Substitutions in a nanobody against LSm3

The target was U6 snRNA-associated Sm-like protein LSm3.

Target sequence: MADETEQVPAINVKEPLDLIRLSLDERIYVKMRNERELRGRLHAYDQHLNMVLGEAEETVTTVEIDEETYEEVYRTTKRNISMLFVRGDGVILVSPPSMRAPI

Starting nanobody, numbered sequentially along the chain: QLQLVESGGGLVQAGGSLRLSCTASGSIFAMGWFRQGPGKEREFVASIRWDSGSTYYADSVKGRFTISRDNAKNTLYLQMNSLKSEDTAVYYCAAVVGDGPFLEFSHWGKGTRVTVSS

Co-folded model of the target and the binder:
Amino acid sequence: MADETEQVPAINVKEPLDLIRLSLDERIYVKMRNERELRGRLHAYDQHLNMVLGEAEETVTTVEIDEETYEEVYRTTKRNISMLFVRGDGVILVSPPSMRAPI
Amino acid sequence: QLQLVESGGGLVQAGGSLRLSCTASGSIFAMGWFRQGPGKEREFVASIRWDSGSTYYADSVKGRFTISRDNAKNTLYLQMNSLKSEDTAVYYCAAVVGDGPFLEFSHWGKGTRVTVSS
Repeated sequence: MADETEQVPAINVKEPLDLIRLSLDERIYVKMRNERELRGRLHAYDQHLNMVLGEAEETVTTVEIDEETYEEVYRTTKRNISMLFVRGDGVILVSPPSMRAPI
Repeated sequence: QLQLVESGGGLVQAGGSLRLSCTASGSIFAMGWFRQGPGKEREFVASIRWDSGSTYYADSVKGRFTISRDNAKNTLYLQMNSLKSEDTAVYYCAAVVGDGPFLEFSHWGKGTRVTVSS
């Protein structure tokens, strides 16, 4: 009952959506399928994790074969996206980057 | 190529209402309204997913603005009520086309100016 606000639900009971609600208008991290990561300002979301992000950065990790060693080399490519719609069925994880700093 | 044609902007007094519309000439996954005020960055206003009709709003407009669509006319609307001087901006219609786990708002209209006078 002694929450920092009058009605903040316990995170371990009611889930990821509570963290997302607190992240409106903040920059968030979204891990997508297929080695894609997004960082962007959360403008809106729904219960299925469909989201609208702005000022977004996409990071894609690909694998190349090093011609000298024949080993796998991981490369990252970054792209800026002004505004995007995220389909919730492609989301693995949502994390607000600033939530770790106070701890 | 997808074309977006906006209309409905104008001058209105604070507390008033305006309705924006935007007609698209192609297949759409989602559409939205964005705005850019004087000296400010473009910001999200509202969006609607074309297949489901699910709506998304910026907090600053919730309860005052209503986004809707007419699938038969391929037309997006924004009903703006209880307008404030802070709503003064060029309003842009934007569309998401294609398929994938995330999709860019890649097509933009030319904008329609909304001025809210006090």

Nothing here was measured; all structures and effects on binding are predictions.

Round 1. Swapping S47P into the starting nanobody, the first template, gave a weaker predicted binder. The binder's Ser47 had only grazed target Val52, and the proline variant could not be placed reliably on the target. Proline removes a backbone NH and restricts the chain, so the cost may have come from disturbing the nanobody's own framework.

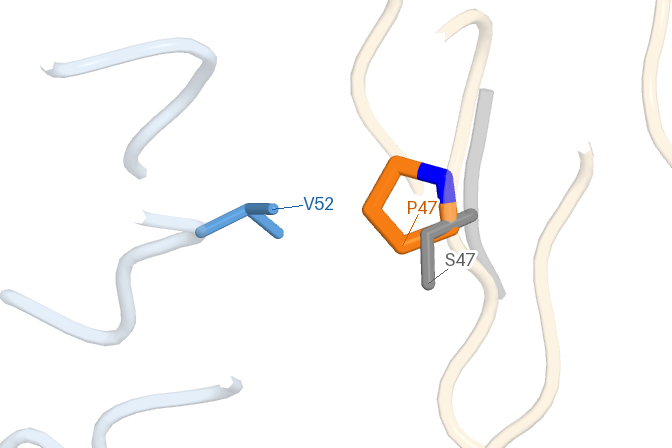
S47P near target Val52, overlaid on the template's pose, with the old side chain in gray, the new one in orange and target residues in blue. Only one of the repeated predictions is pictured each time, with dashes for its possible hydrogen bonds; some don't hold up in repeat predictions, and the text doesn't count them.

Round 2. After L103K, modelled binding moved sharply downward from the template. Binder Leu103 had made a backbone-to-backbone hydrogen bond with Phe85, on a target strand, and the variant had no dependable binding mode. Lysine has the same backbone groups, so the likelier problem was putting a charge beside a hydrophobic part of the interface.

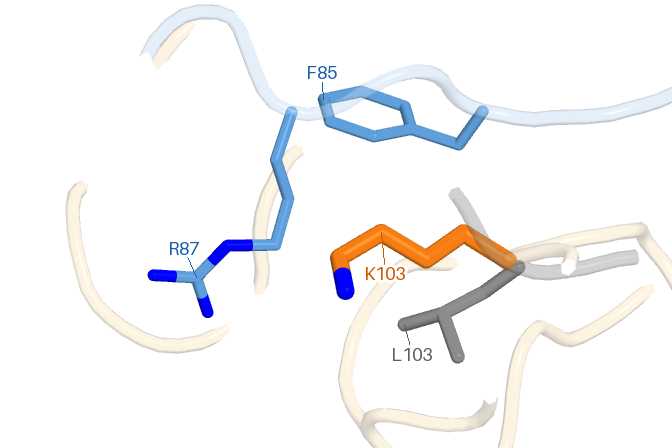
L103K overlaid on the template's pose, with target Phe85 and Arg87.

Round 3. The expected effect of R49H on affinity was strongly detrimental. Binder Arg49 had hydrogen-bonded to target Asn50, although it also lay near the like charge of target Arg87. With histidine, the complex became uncertain. Perhaps the short, polar ring gave up arginine's reach without offering enough hydrophobic surface in return.

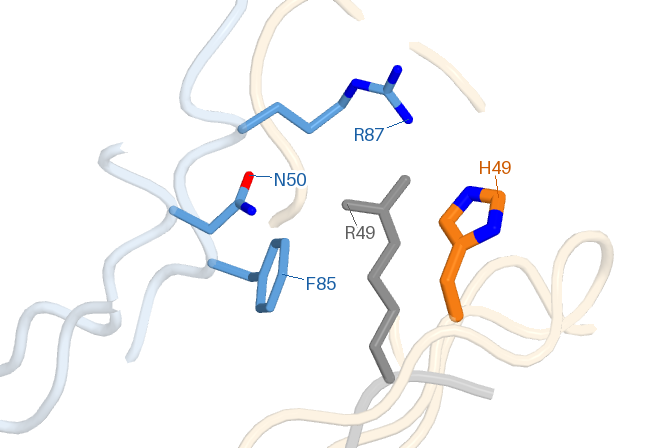
R49H with target Asn50, Phe85 and Arg87.

Round 4. With G100R and E104A swapped in together, the nanobody ended up a far weaker predicted binder, with no well-defined position on the target. Its Gly100 had brushed target Arg87, while its Glu104 had formed a salt bridge with target Arg79 and rested against Ile81. Both substitutions made the binder more positive near target arginines, a plausible penalty, but their effects could not be separated.

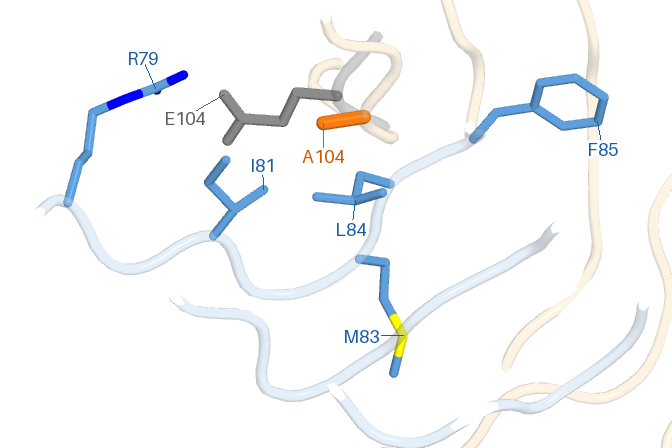
E104A overlaid on the template's pose, with target Arg79, Ile81 and Met83.

Round 5. Following F29D and L103W, computed binding fell far below the template's. Binder Phe29 had lain against target Phe85 and Arg87, and binder Leu103 had paired with the Phe85 backbone. No trustworthy complex emerged for the variant. Aspartate removed an aromatic surface and tryptophan added bulk at the strand pairing, and either could have been responsible.

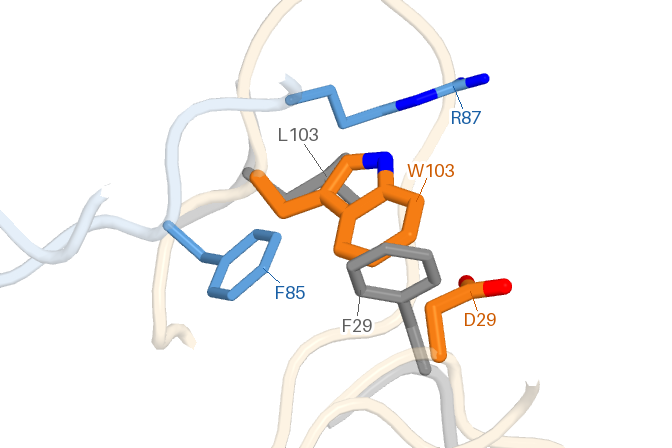
F29D and L103W with target Phe85 and Arg87.

Round 6. The predicted effect of F102V on affinity was beneficial, and this variant became the template. Binder Phe102 had contacted target Leu38, Glu58, Leu84 and Val86, whereas valine touched Arg36, Leu38 and Leu84. The salt bridge from binder Glu104 to target Arg79 was lost, so the contacts did not readily explain the gain. Possibly valine satisfied the two leucines without pressing a wholly nonpolar ring against charged Glu58.

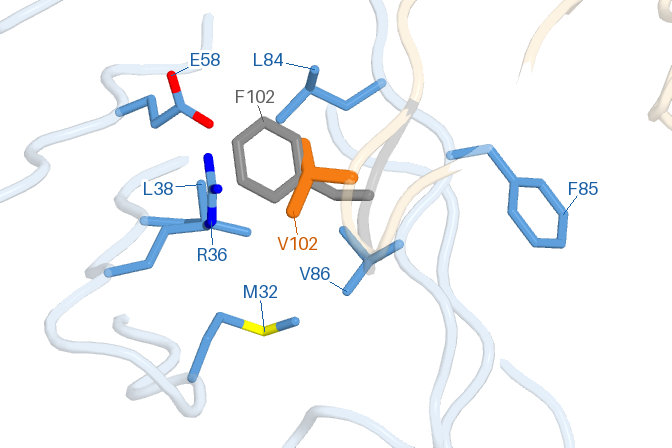
F102V with target Arg36, Leu38, Glu58, Leu84 and Val86.

Round 7. Swapping in P101D left predicted binding about level with the template, so proline stayed. Both residues made the backbone hydrogen bond to target Arg87. Aspartate added a salt bridge to target Arg33, and both it and binder Val102 gained contact with target Met32. However, it also sat near target Asp89, and that repulsion may have cancelled the gains.

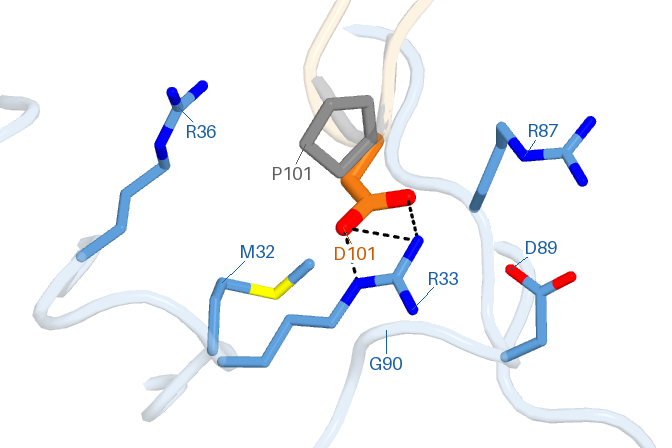
P101D with target Met32, Arg33, Arg87 and Asp89.

Round 8. Per the model, binding after V102W dropped steeply. Binder Val102 had fitted against target Arg36, Leu38 and Leu84, but the tryptophan variant found no convincing fit. Its fused rings were probably too large, or the wrong shape, for that site.

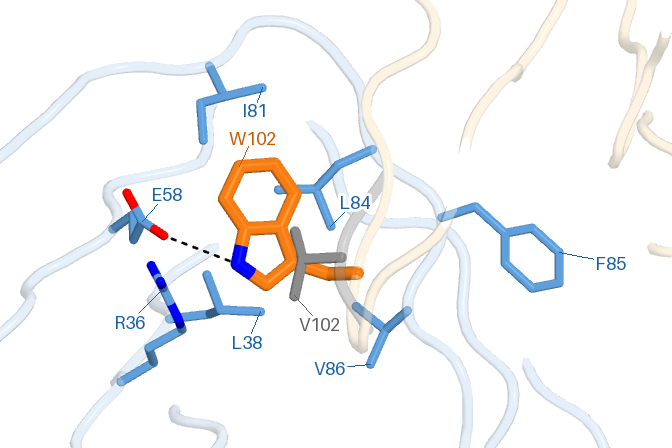
V102W with target Arg36, Leu38, Glu58 and Leu84.

Round 9. The joint effect of I28T and V102Y on computed affinity was favorable, and both entered the template. Binder position 28 made no consistent target contact before or after. Tyr102 kept valine's partners, added target Met32, Glu58 and Val86, and hydrogen-bonded to Arg36 and Glu58. A ring with a polar tip seemed well matched to this mix of greasy and charged residues. That made tyrosine the likelier contributor, although neither substitution was tested alone.

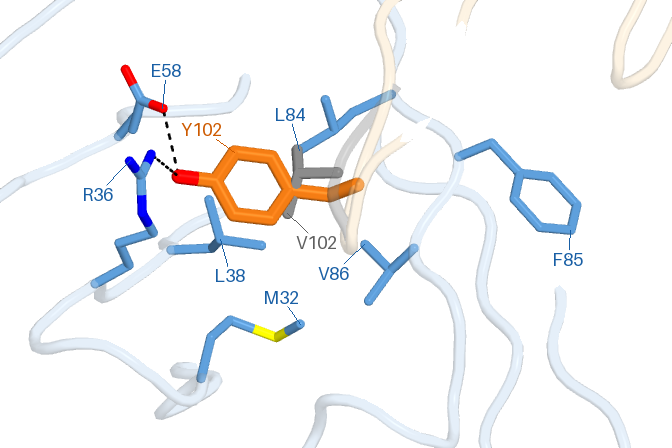
V102Y with target Met32, Arg36, Leu38, Glu58, Leu84 and Val86.

Round 10. Swapping in F105Y produced a much weaker binder in the prediction, and its placement was unresolved. In the starting complex, binder Phe105 had lain across target Met83, Leu84 and Phe85 and bonded to the Met83 backbone. An added hydroxyl probably found too little room, or no polar partner, among those hydrophobic residues.

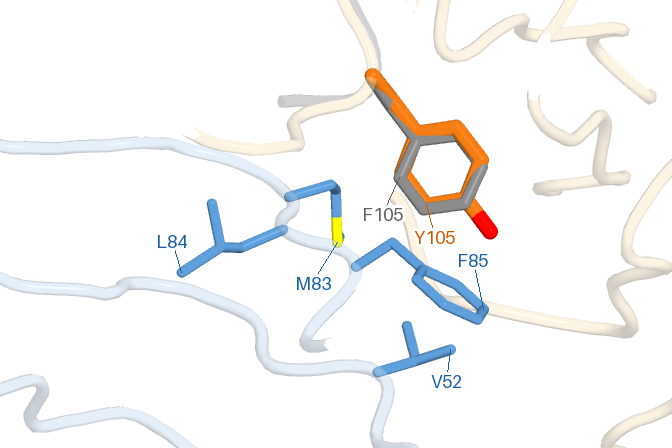
F105Y overlaid on the template's pose, with target Val52, Met83, Leu84 and Phe85.

Round 11. With Y102H and E104R, modelled binding moved far downward, leaving no reliable complex to inspect. Binder Tyr102 had hydrogen-bonded to target Arg36 and Glu58, and binder Glu104 had leaned on target Ile81. Histidine may have been too short to keep those bonds, or the new arginine may have been repelled by target Arg79.

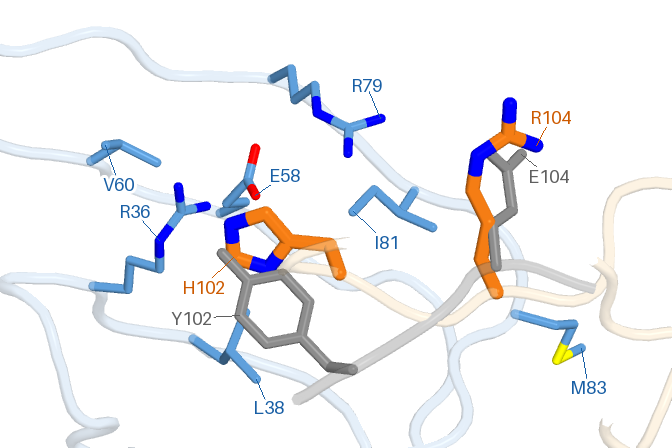
Y102H and E104R overlaid on the template's pose, with target Arg36, Glu58, Arg79 and Ile81.

Round 12. The expected effect of Y102M on affinity was detrimental. Methionine still touched target Arg36, Leu38, Glu58 and Leu84, but it lost Met32, Val86 and tyrosine's hydrogen bonds. A flexible hydrophobic chain could apparently occupy the site without satisfying its polar side. With binder Thr28 unchanged, this comparison supported a real contribution from Tyr102.

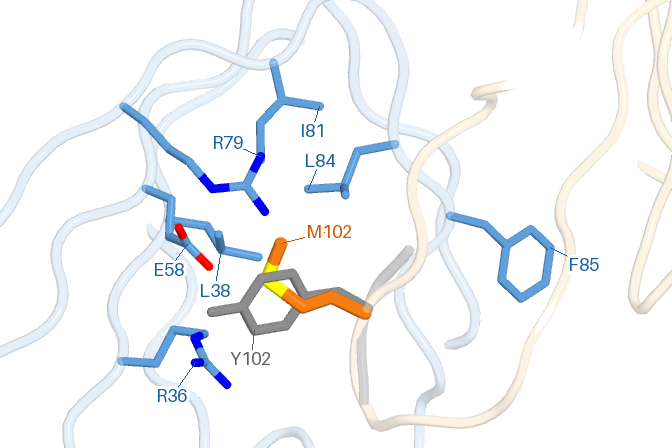
Y102M with target Arg36, Leu38, Glu58 and Leu84.

Round 13. Putting in Y102N made the nanobody a far weaker predicted binder, with no settled orientation on the target. Asparagine can form hydrogen bonds, but it was probably too short to reach target Arg36 and Glu58 as tyrosine had. It also offered little to cover target Leu38, Leu84 and Val86.

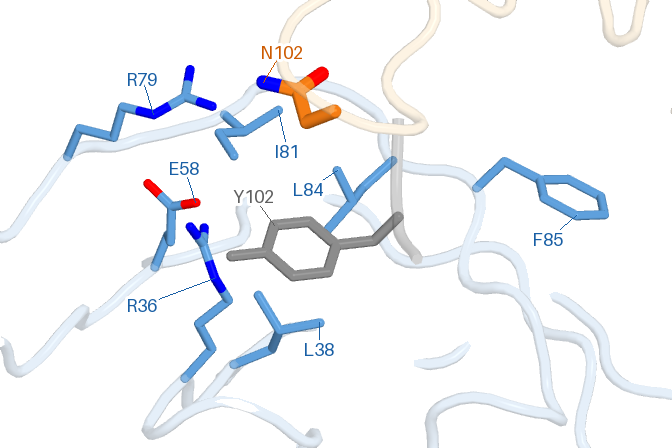
Y102N overlaid on the template's pose, with target Arg36, Leu38, Glu58 and Leu84.

Round 14. After Y102D, computed binding sank far below the template's, and the bound arrangement was uncertain. Aspartate could in principle pair with target Arg36. Here, though, it removed the ring and presumably placed a negative charge among the target's leucines and near Glu58.

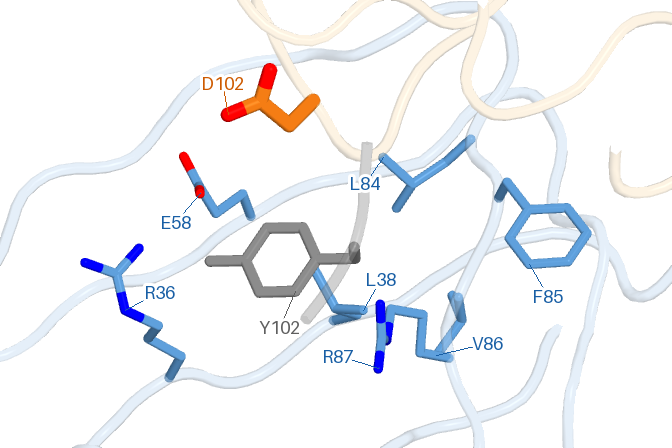
Y102D overlaid on the template's pose, with target Arg36, Leu38, Glu58 and Leu84.

Round 15. The predicted effect of Y56N on affinity was severely detrimental. In the starting complex, binder Tyr56 had contacted target Tyr45, Asp46, Asn50 and Phe85, with a hydrogen bond to Asp46. Asparagine touched Ala44 and bonded to the Asp46 backbone instead. Keeping a hydrogen bond apparently did not make up for losing the broad aromatic surface.

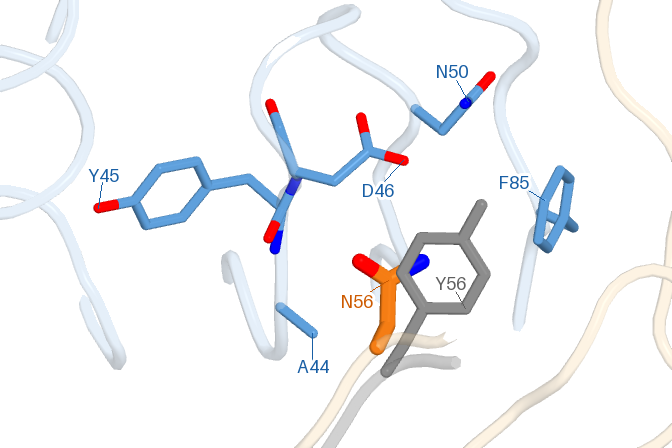
Y56N with target Ala44, Tyr45, Asp46, Asn50 and Phe85.

Round 16. Swapping in G100S left a much weaker binder in the model, one that could not be positioned with confidence. Binder Gly100 had only skimmed target Arg87, so direct contacts did not explain the loss. Glycine allows backbone angles that other residues resist, and the loop may have needed them.

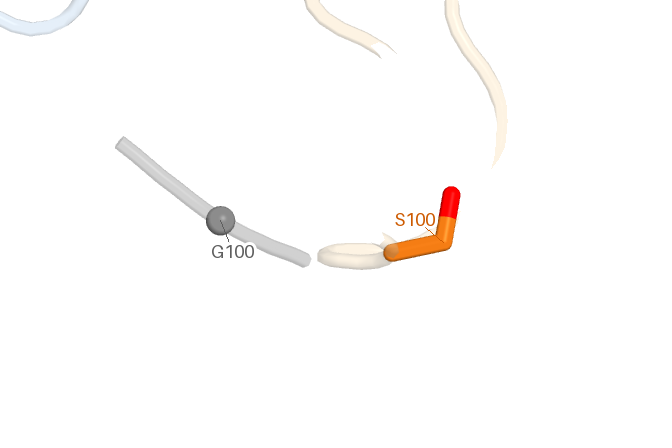
G100S overlaid on the template's pose, with no target residue close enough to be drawn.

Round 17. Per the model, binding after S47N moved downward. Binder Ser47 had made only glancing contact with target Val52, while asparagine pressed against target Phe85. Setting a polar amide against that ring may have cost more in lost hydration than the contact returned.

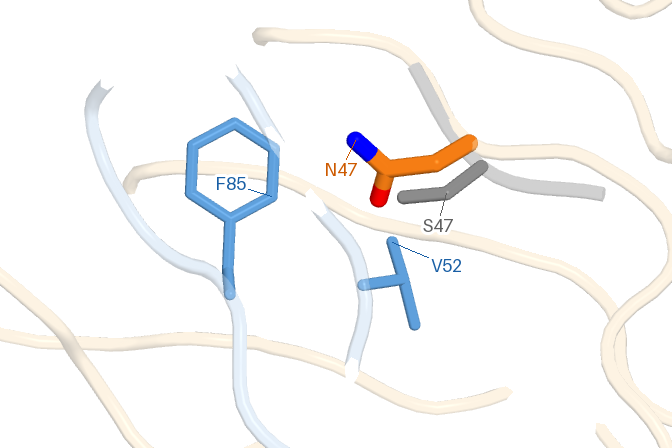
S47N with target Val52 and Phe85.

Round 18. The combined effect of Y102D and E104W on expected affinity was strongly unfavorable, and no credible complex was obtained. The pair removed the binder's tyrosine from beside target Arg36 and Glu58, and its glutamate from beside target Ile81. Since Y102D alone had already been very damaging, little could be inferred about tryptophan except that it provided no rescue.

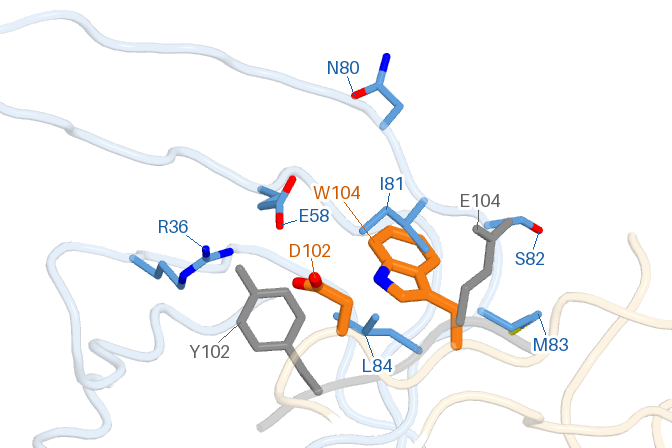
Y102D and E104W overlaid on the template's pose, with target Arg36, Glu58, Ile81 and Leu84.

Round 19. Swapping in R49F gave a stronger predicted binder, which became the template. Binder Arg49 had rested on target Phe85, close to the like charge of Arg87. Phenylalanine nestled against target Asn50, Met51, Val52 and Phe85, so it probably both relieved repulsion and improved hydrophobic contact. Other contacts shifted too: binder Phe29 gained target Asn50 and Val86, binder Phe44 traded target His43 for Met83, and binder Phe34 lost Met83. Binder Glu41 also no longer lay near the like charge of target Glu55.

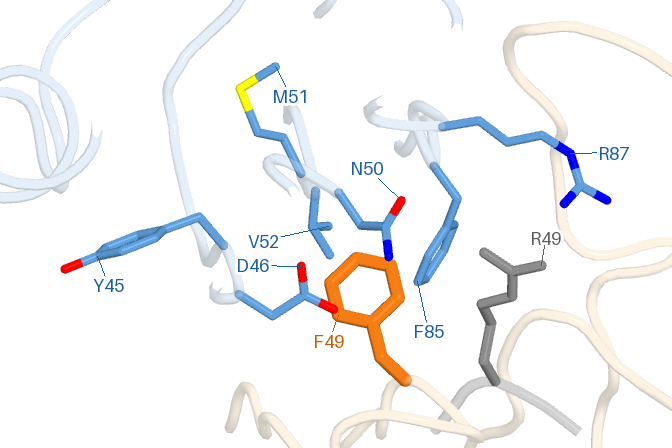
R49F with target Asn50, Met51, Val52, Phe85 and Arg87.

The best design of the series carried I28T, R49F and F102Y relative to the start. It ranked far above the starting nanobody in predicted binding, and its interface was modelled with confidence.

Final sequence: QLQLVESGGGLVQAGGSLRLSCTASGSTFAMGWFRQGPGKEREFVASIFWDSGSTYYADSVKGRFTISRDNAKNTLYLQMNSLKSEDTAVYYCAAVVGDGPYLEFSHWGKGTRVTVSS

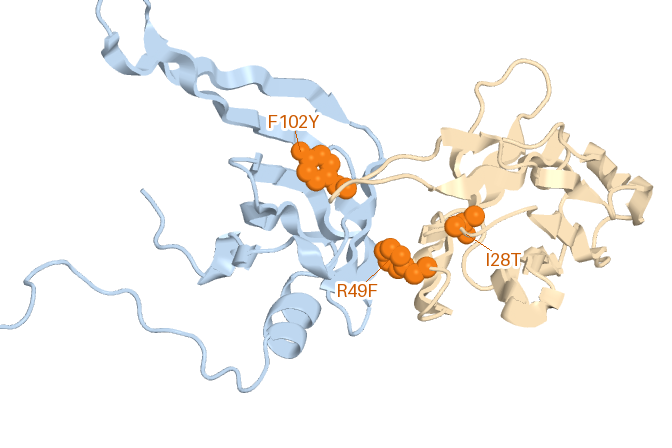
The whole final complex, with the target in pale blue, the binder in pale orange and the side chains that differ from the start as orange spheres.

Overall, the predictions favored a binder that ran its long loop along the target's Met83 to Arg87 stretch. In the final complex, binder Pro101 and Leu103 paired with the backbones of target Arg87 and Phe85, and the backbones of binder Gly98 and Gly100 also bonded to Arg87. Around that pairing, the target favored nonpolar rings: binder Phe29, Phe49 and Phe105 gathered around target Phe85, while binder Phe44 and Phe105 covered Met83.

Where the target mixed polar and hydrophobic groups, the predictions preferred tyrosine. At binder position 102, it covered target Leu38, Leu84 and Val86 while bonding to Arg36 and Glu58. At position 56 it did far better than asparagine, though its partners had shifted to target His43 and Ala44 in the final complex, where binder Ser52 and Ser54 met Asp46. Binder Glu104 again formed its salt bridge with target Arg79 in that complex and looked worth keeping, although it was never changed alone.

The predictions argued against tryptophan or short polar side chains at binder position 102, lysine at 103, a hydroxyl on the ring at 105, and arginine or histidine at 49. They also favored keeping glycine at 100, and serine over proline or asparagine at 47, even though both had seemed to contribute little direct contact when they were tested.